# Substitutions in a minibinder against 4a-hydroxytetrahydrobiopterin dehydratase

The target is a 4a-hydroxytetrahydrobiopterin dehydratase from a Betaproteobacteria bacterium. The site is a largely helical surface bordered by a strand, with exposed hydrophobic side chains among charged ones.

Target sequence: MTANLKQSIDPNVFVDRLQAALSSMEIHNQAWRIRDTGTMIERHFHFADFRSGFAFMAHMALFSEHLDHHPSWTQDYKNLLITLQTHDLGGLSELDLQWAVEAERLFCTNTR

The starting binder has 63 residues: EEEEDDMSEEEMFRLFKEVLKEVKRDYPRLAEDGDDPSWLAGLSEDKIERAFKRVWKWFRRRR

Modelled complex:
């Protein structure tokens, strides 16, 4: 069995599903922005110090290897810009959703 | 010291391993046990090394 069952998710459905998942974890933000006519979603993260940013990136790098799905990210000190998309589909997929949810769970947990 | 002042590759690998332990301890679980964080336990050495090299490359590439 392969992972070829992934499907493009309508951007409005994607946002609704993401918000529902975040709300179920009591995370209430609107930091993810739809880009490139609905084929990408992006989020800016800001970290209080080096250690927090390093821990986030390490966790997400491990998670990316697990999913075999790697976002584009741009880092400048304690700022991180993440862009998610599924190139094979020309849009957003369950992999992008899973990545975004894990990132938010981690980010909000680290504030504790 | 003649090399970078911030963090050696060995020191960064040690920090990376500490983060891995913290992730396993602090990883949130879904309400039911159906979403097991076993993906952490199932990571091969190769995947762990690739993840570390990606992080290391990011911090060394600052120029």
């Amino acid at each position: 069995m392969t992972a070829n069952l992934k499907q493009s998710i309508d951007p409005n459905v994607f946002v609704d599903r993401l918000q529902a998942a975040l709300s179920s974890m009591e995370i209430h933000n609107q930091a993810w922005r739809i880009r490139d006519t609905g084929t990408m979603i992006e989020r800016h993260f800001h970290f209080a110090d080096f250690r927090s940013g390093f821990a986030f990136m390490a966790h997400m790098a491990l998670f990316s290897e697990h999913l075999d799905h790697h976002p584009s990210w741009t880092q400048d000190y304690k700022n991180l810009l993440i862009t998610l998309q599924t190139h094979d589909l020309g849009g957003l997929s369950e992999l992008d959703l899973q990545w975004a949810v894990e990132a938010e769970r981690l980010f909000c947990t680290n504030t504790r | 010291e003649e090399e970078e002042d911030d963090m050696s590759e060995e020191e960064m690998f040690r920090l990376f391993k500490e983060v891995l332990k913290e992730v396993k301890r602090d990883y949130p679980r879904l309400a039911e046990d159906g979403d097991d964080p076993s993906w952490l336990a199932g990571l091969s050495e190769d995947k762990i090394e690739r993840a570390f090299k990606r992080v290391w490359k990011w911090f060394r590439r600052r120029r």

All structures and effects on binding described here are computational predictions, not measurements.

Initially, the binder's second helix lies across target Phe54, Ala55 and Ala58, with its glutamates paired to target Arg51. Its third helix meets target Leu62, Phe63 and His66, and its fourth runs past target Glu65 toward the strand. Each trial modifies the best design so far, called the parent sequence.

## Trial 1: Y27A

If you make Y27A, predicted binding stays put. Binder Tyr27 rests against target His59 and hydrogen-bonds to Glu102, and alanine does neither. Those interactions appear dispensable, although a new hydrogen bond from binder Lys47 to the backbone of target Glu65 may compensate. The parent sequence is retained.

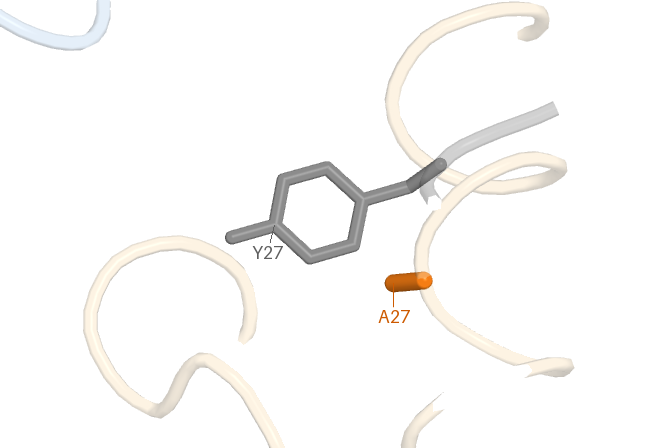
Y27A with the old binder overlaid on the new pose, old side chain gray and new orange; target residues, blue in these close-ups, are too distant to draw here. These views use one predicted model apiece and draw its polar contacts as dashes; the text counts only contacts that most of the models share.

## Trial 2: F16Y, R50I and W58F

When F16Y, R50I and W58F are applied, binding should weaken. Binder Tyr16 keeps target Phe54 and Ala58 but loses Leu62, and binder Ile50 touches target Glu65 without arginine's salt bridge. Binder Phe58 adds target Met57 and Gln75 to the existing Trp73 contact. The lost charge pair or a hydroxyl in a hydrophobic patch could be responsible; none of the three is kept.

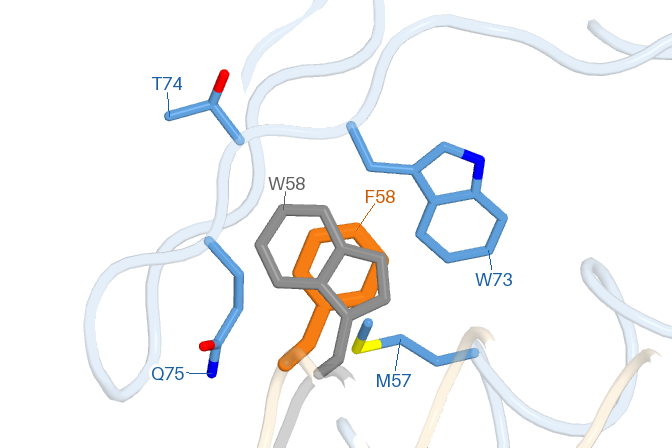
W58F beside target Met57, Trp73, Thr74 and Gln75.

## Trial 3: E18S, E22Y and D26R

For the E18S, E22Y and D26R variant, predicted affinity falls. Binder Glu18 and Glu22 both form salt bridges with target Arg51, which neither replacement engages, while binder position 26 stays clear of the target throughout. Leaving Arg51 without acidic partners is the likeliest cost, and the set is dropped.

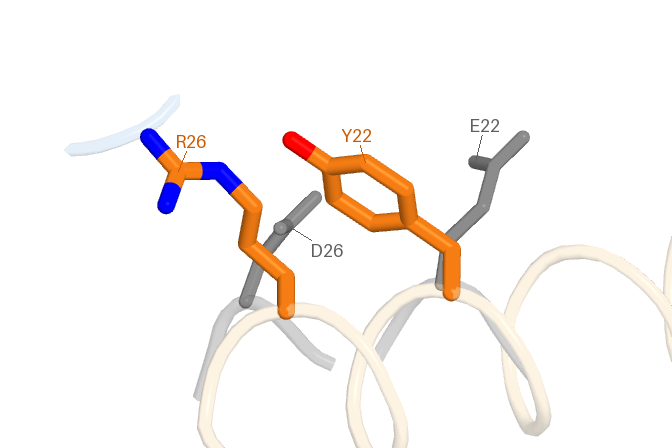
D26R and E22Y with the old binder overlaid on the new pose and no target residue near enough to draw.

## Trial 4: F59I

The F59I variant is expected to bind about as tightly as the parent sequence. In the binder's terminal loop, isoleucine preserves phenylalanine's contacts with target Phe50, Phe54 and Met57, giving up Gln75. Binder Val55 also reaches Met57. An aliphatic side chain seems adequate for this hydrophobic patch, but Phe59 stays.

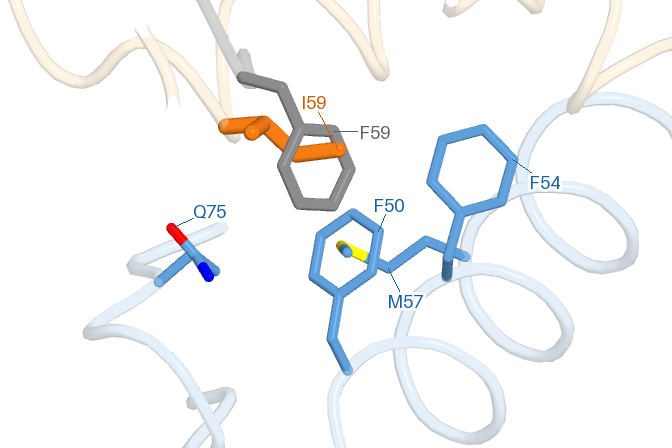
F59I among target Phe50, Phe54, Met57 and Gln75.

## Trial 5: M12A, L15R and D33L

Against the target, the M12A, L15R and D33L variant is predicted to perform worse than the parent sequence. Binder Ala12 only grazes target Phe54, which methionine covered. Binder Arg15 brings a positive charge close to target Arg51, whose salt bridge with binder Glu18 disappears. Binder position 33 makes no lasting contact either way. Thinner packing and repulsion are both plausible causes, and nothing is carried forward.

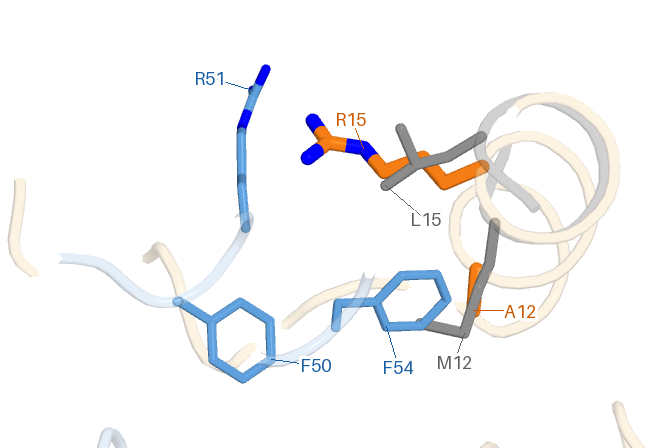
L15R and M12A near target Phe50, Arg51 and Phe54.

## Trial 6: W58G

If you make W58G, predicted binding goes up. Binder Trp58, in the fourth helix, leans on target Trp73; glycine instead makes a backbone-to-backbone hydrogen bond with target Gln75. Binder Arg54 gains a backbone hydrogen bond to Trp73, and binder Val55 reaches target Met57, though the second helix loses some contacts. Removing the indole probably lets the main chain approach the strand. This becomes the parent sequence.

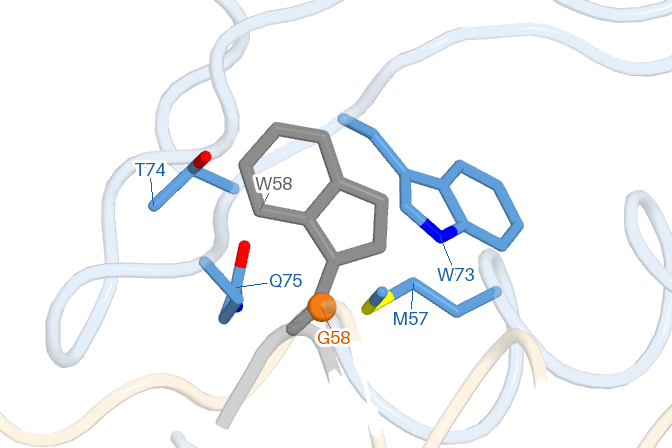
W58G with the old binder overlaid on the new pose, beside target Met57, Trp73, Thr74 and Gln75.

## Trial 7: W39I, G58L and R62N

When W39I, G58L and R62N are applied, binding should weaken sharply. Binder Trp39 spans target His59, Leu62, Phe63 and His66, whereas isoleucine reaches only Phe63 and His66. Binder Leu58 trades the backbone bond with target Gln75 for contact with Met57 and Trp73. Binder Asn62 newly hydrogen-bonds to the Gln75 backbone, but that apparently cannot offset the combined losses. All three are discarded.

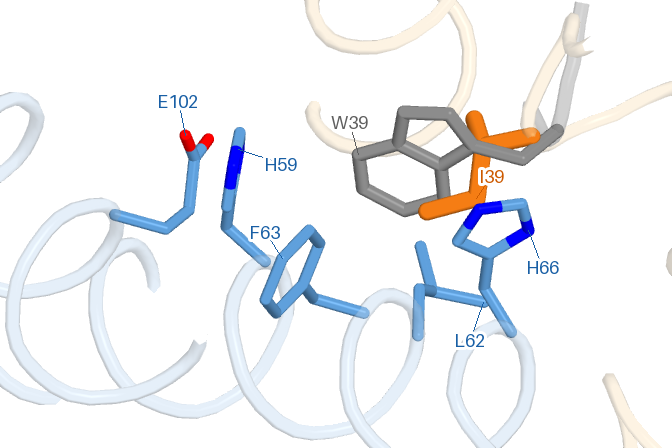
W39I against target His59, Leu62, Phe63, His66 and Glu102.

## Trial 8: R54A, G58L and F59I

For the R54A, G58L and F59I variant, computed affinity falls. Binder Ala54 loses arginine's contact with target His70 and the backbone hydrogen bond to Trp73. Binder Leu58 touches Trp73 but forfeits the bond to target Gln75, and binder Ile59 retains only target Phe54. Since F59I alone was tolerated earlier, loss of the bonds along the strand is a reasonable suspect. The parent sequence stands.

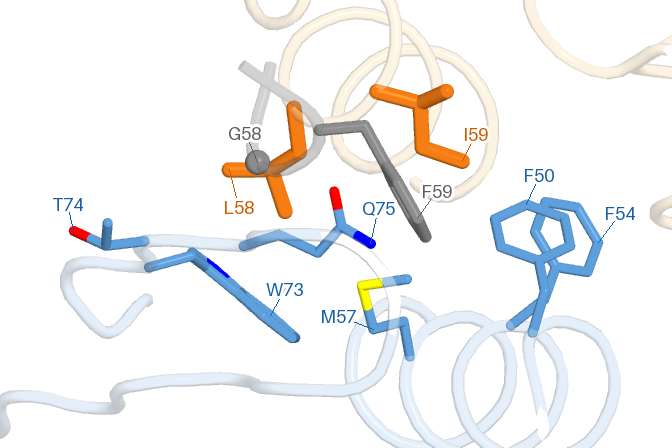
F59I and G58L near target Phe50, Phe54, Met57, Trp73, Thr74 and Gln75.

## Trial 9: L15R

The L15R variant is expected to bind less tightly than the parent sequence. Binder Leu15 now lies against target Phe50 and Phe54, and arginine keeps only Phe54. A charged group probably suits this aromatic patch poorly, especially with target Arg51 next door. This isolates one substitution from trial 5 as unfavorable by itself, and leucine stays.

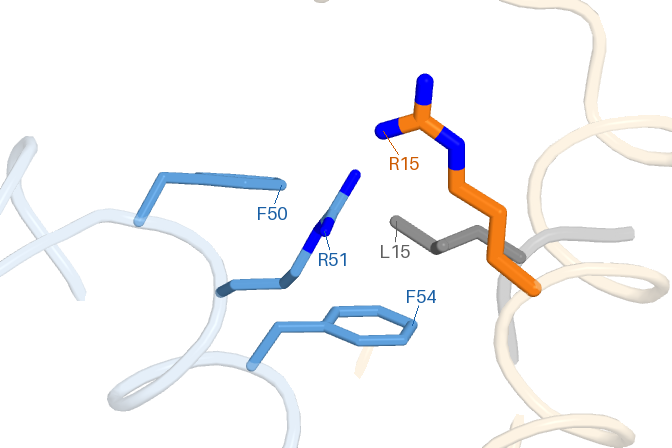
L15R beside target Phe50, Arg51 and Phe54.

## Trial 10: R61A

Against the target, R61A is predicted to perform on par with the parent sequence. Binder Arg61, in the terminal loop, has no persistent partner, and alanine merely brushes target Thr74. The side chain seems to contribute little, and the substitution is not adopted.

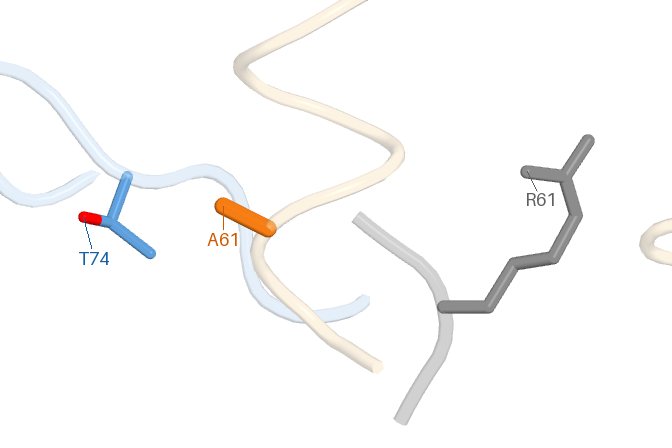
R61A with the old binder overlaid on the new pose, near target Thr74.

## Trial 11: M7L, M12W and Y27H

If you make M7L, M12W and Y27H, predicted binding drops steeply. Binder Leu7 loses methionine's faint contact with target Phe50, and binder His27 loses tyrosine's contacts with target His59 and Glu102. Binder Trp12 reaches target Phe50 as well as Phe54, while binder Leu15 loses Phe50. The indole may crowd its neighbors, particularly as Y27A cost little earlier, but the contacts do not clearly explain so large a drop. The set is dropped.

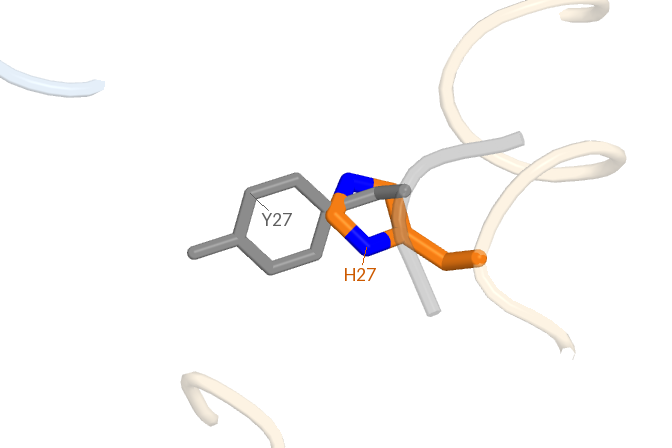
Y27H with the old binder overlaid on the new pose and no target residue near enough to draw.

## Trial 12: E22D

When E22D is applied, binding should persist essentially unchanged. The shorter acid in the binder's second helix still forms the salt bridge with target Arg51, suggesting that charge matters more here than reach. The parent sequence keeps Glu22.

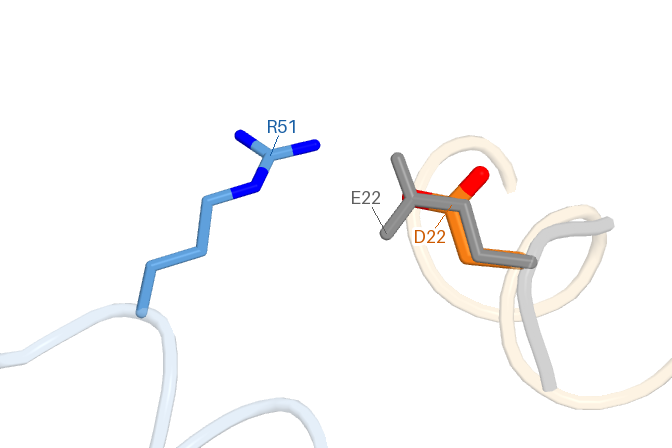
E22D next to target Arg51.

## Trial 13: A51K

For the A51K variant, predicted affinity falls sharply. Binder Ala51 nestles against target Ala61 and Leu62. Lysine gives up both for a salt bridge with target Glu65, and the binder shifts its pose, breaking the pair between binder Glu22 and target Arg51. There is probably too little room for a long, charged side chain, so alanine remains.

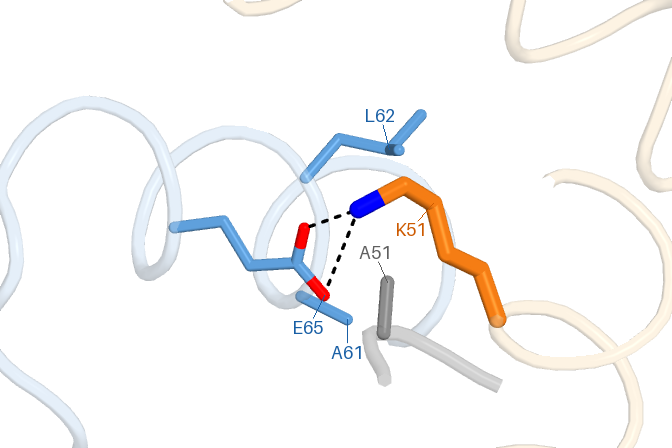
A51K near target Ala61, Leu62 and Glu65.

## Trial 14: D35I

The D35I variant is expected to bind more tightly than the parent sequence. Binder Asp35, in the loop after the second helix, only skims target Arg105. Isoleucine settles against Arg105, Leu106 and Thr109, while binder Val23 and Tyr27 come away from target His59. Covering the leucine and the nonpolar parts of its neighbors seems worth more than placing an acid near the arginine. D35I joins W58G in the parent sequence.

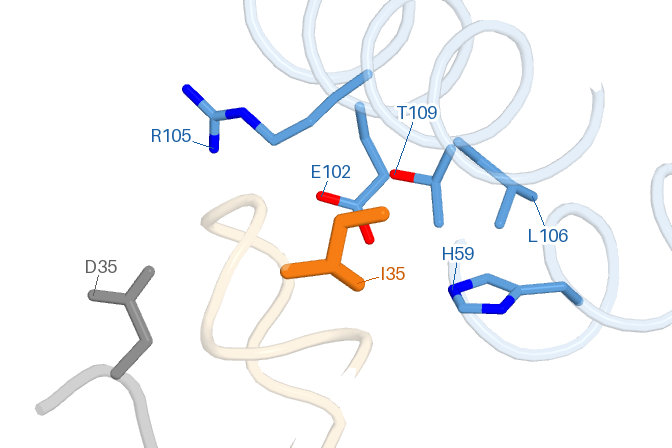
D35I with the old binder overlaid on the new pose, near target His59, Glu102, Arg105, Leu106 and Thr109.

## Trial 15: L30Y, P37L and R62G

Against the target, the L30Y, P37L and R62G variant is predicted to outperform the parent sequence. Binder Leu30 hardly reaches target Thr109, whereas tyrosine lies across His59, Leu106 and Thr109. Binder Leu37 makes a glancing contact with His59 that proline lacked, and binder Gly62 gives up arginine's salt bridge with target Asp76. The tyrosine's broader coverage is an appealing explanation, but no variant isolates it. All three are carried forward.

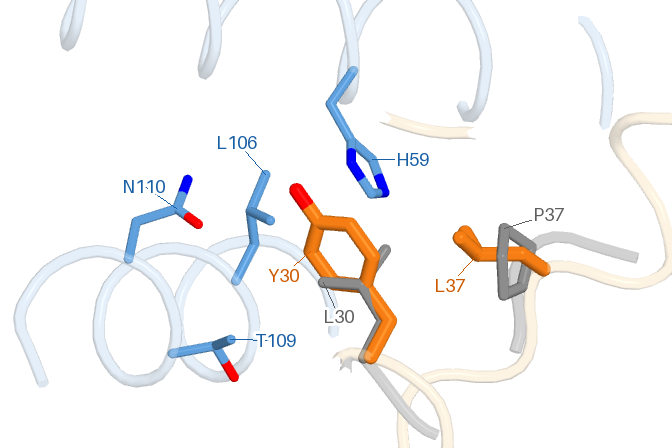
L30Y and P37L near target His59, Leu106, Thr109 and Asn110.

## Trial 16: E4W, D5R and R54N

If you make E4W, D5R and R54N, predicted binding stays level. In the binder's first helix, Trp4 meets target Phe50, Asp76 and Tyr77, where glutamate only grazed Tyr77, and the previously idle position 5 now pairs with Asp76. Binder Asn54 keeps the backbone hydrogen bond to target Trp73 but loses arginine's salt bridge with Glu65 and contact with His70. Gains and losses may cancel, and the parent sequence is unchanged.

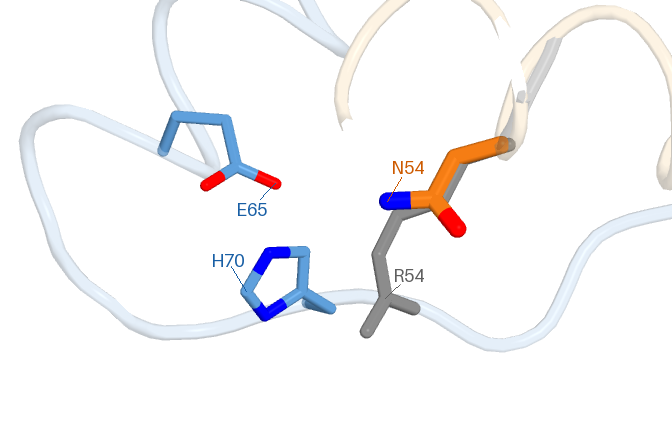
R54N near target Glu65 and His70.

## Trial 17: V19I

When V19I is applied, binding should remain about the same. Binder Val19 sits against target Phe54, Ala55 and Ala58. Isoleucine keeps Phe54 and Ala55 but loses Ala58, and binder Leu15 slips off target Phe50 and Arg51. The extra carbon appears tolerated without adding anything, so valine stays.

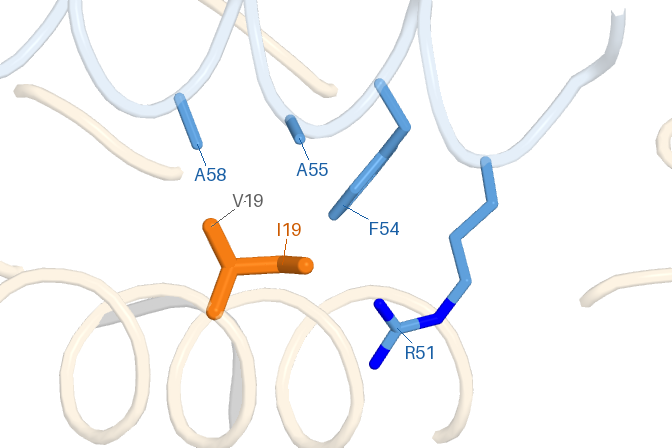
V19I among target Arg51, Phe54, Ala55 and Ala58.

## The final design and what the target wants

The best design is the one from trial 15, carrying L30Y, D35I, P37L, W58G and R62G. It is predicted to bind far better than the starting binder, with a confidently modelled interface.

Final sequence: EEEEDDMSEEEMFRLFKEVLKEVKRDYPRYAEDGIDLSWLAGLSEDKIERAFKRVWKGFRRGR

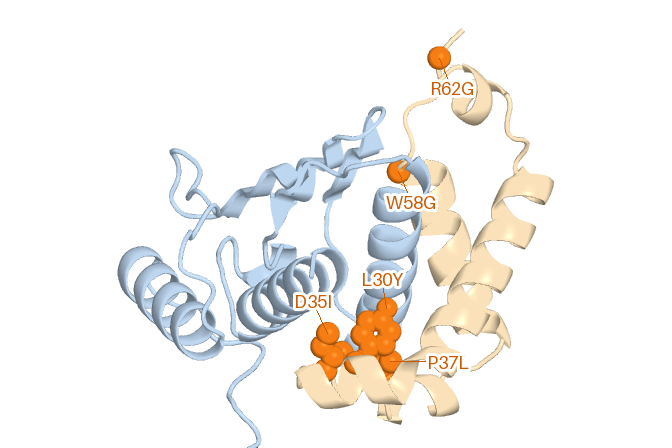
The whole final complex, target pale blue and binder pale orange, with side chains that differ from the start as orange spheres.

The predictions favor a hydrophobic center, with binder Met12, Leu15, Phe16, Val19, Val55 and Phe59 gathered around target Phe54. Isoleucine is tolerated at binder positions 19 and 59. Binder Trp39 covers target Leu62, Phe63 and His66, though its importance is never tested alone. Toward target Leu106 and Thr109, the predictions favor isoleucine at binder position 35 and, less certainly, tyrosine at 30.

Elsewhere they favor small residues: alanine at binder position 51, against target Ala61 and Leu62, and glycine at 58, where the backbone can hydrogen-bond to target Gln75. Complementary charges flank the center, with acids at binder positions 18 and 22 facing target Arg51, and arginines at 50 and 54 facing target Glu65.

The predictions argue against arginine at binder position 15, lysine at 51, bulk at 58 and leaving target Arg51 unpaired. A new salt bridge is unlikely to repay the disruption of a close hydrophobic fit.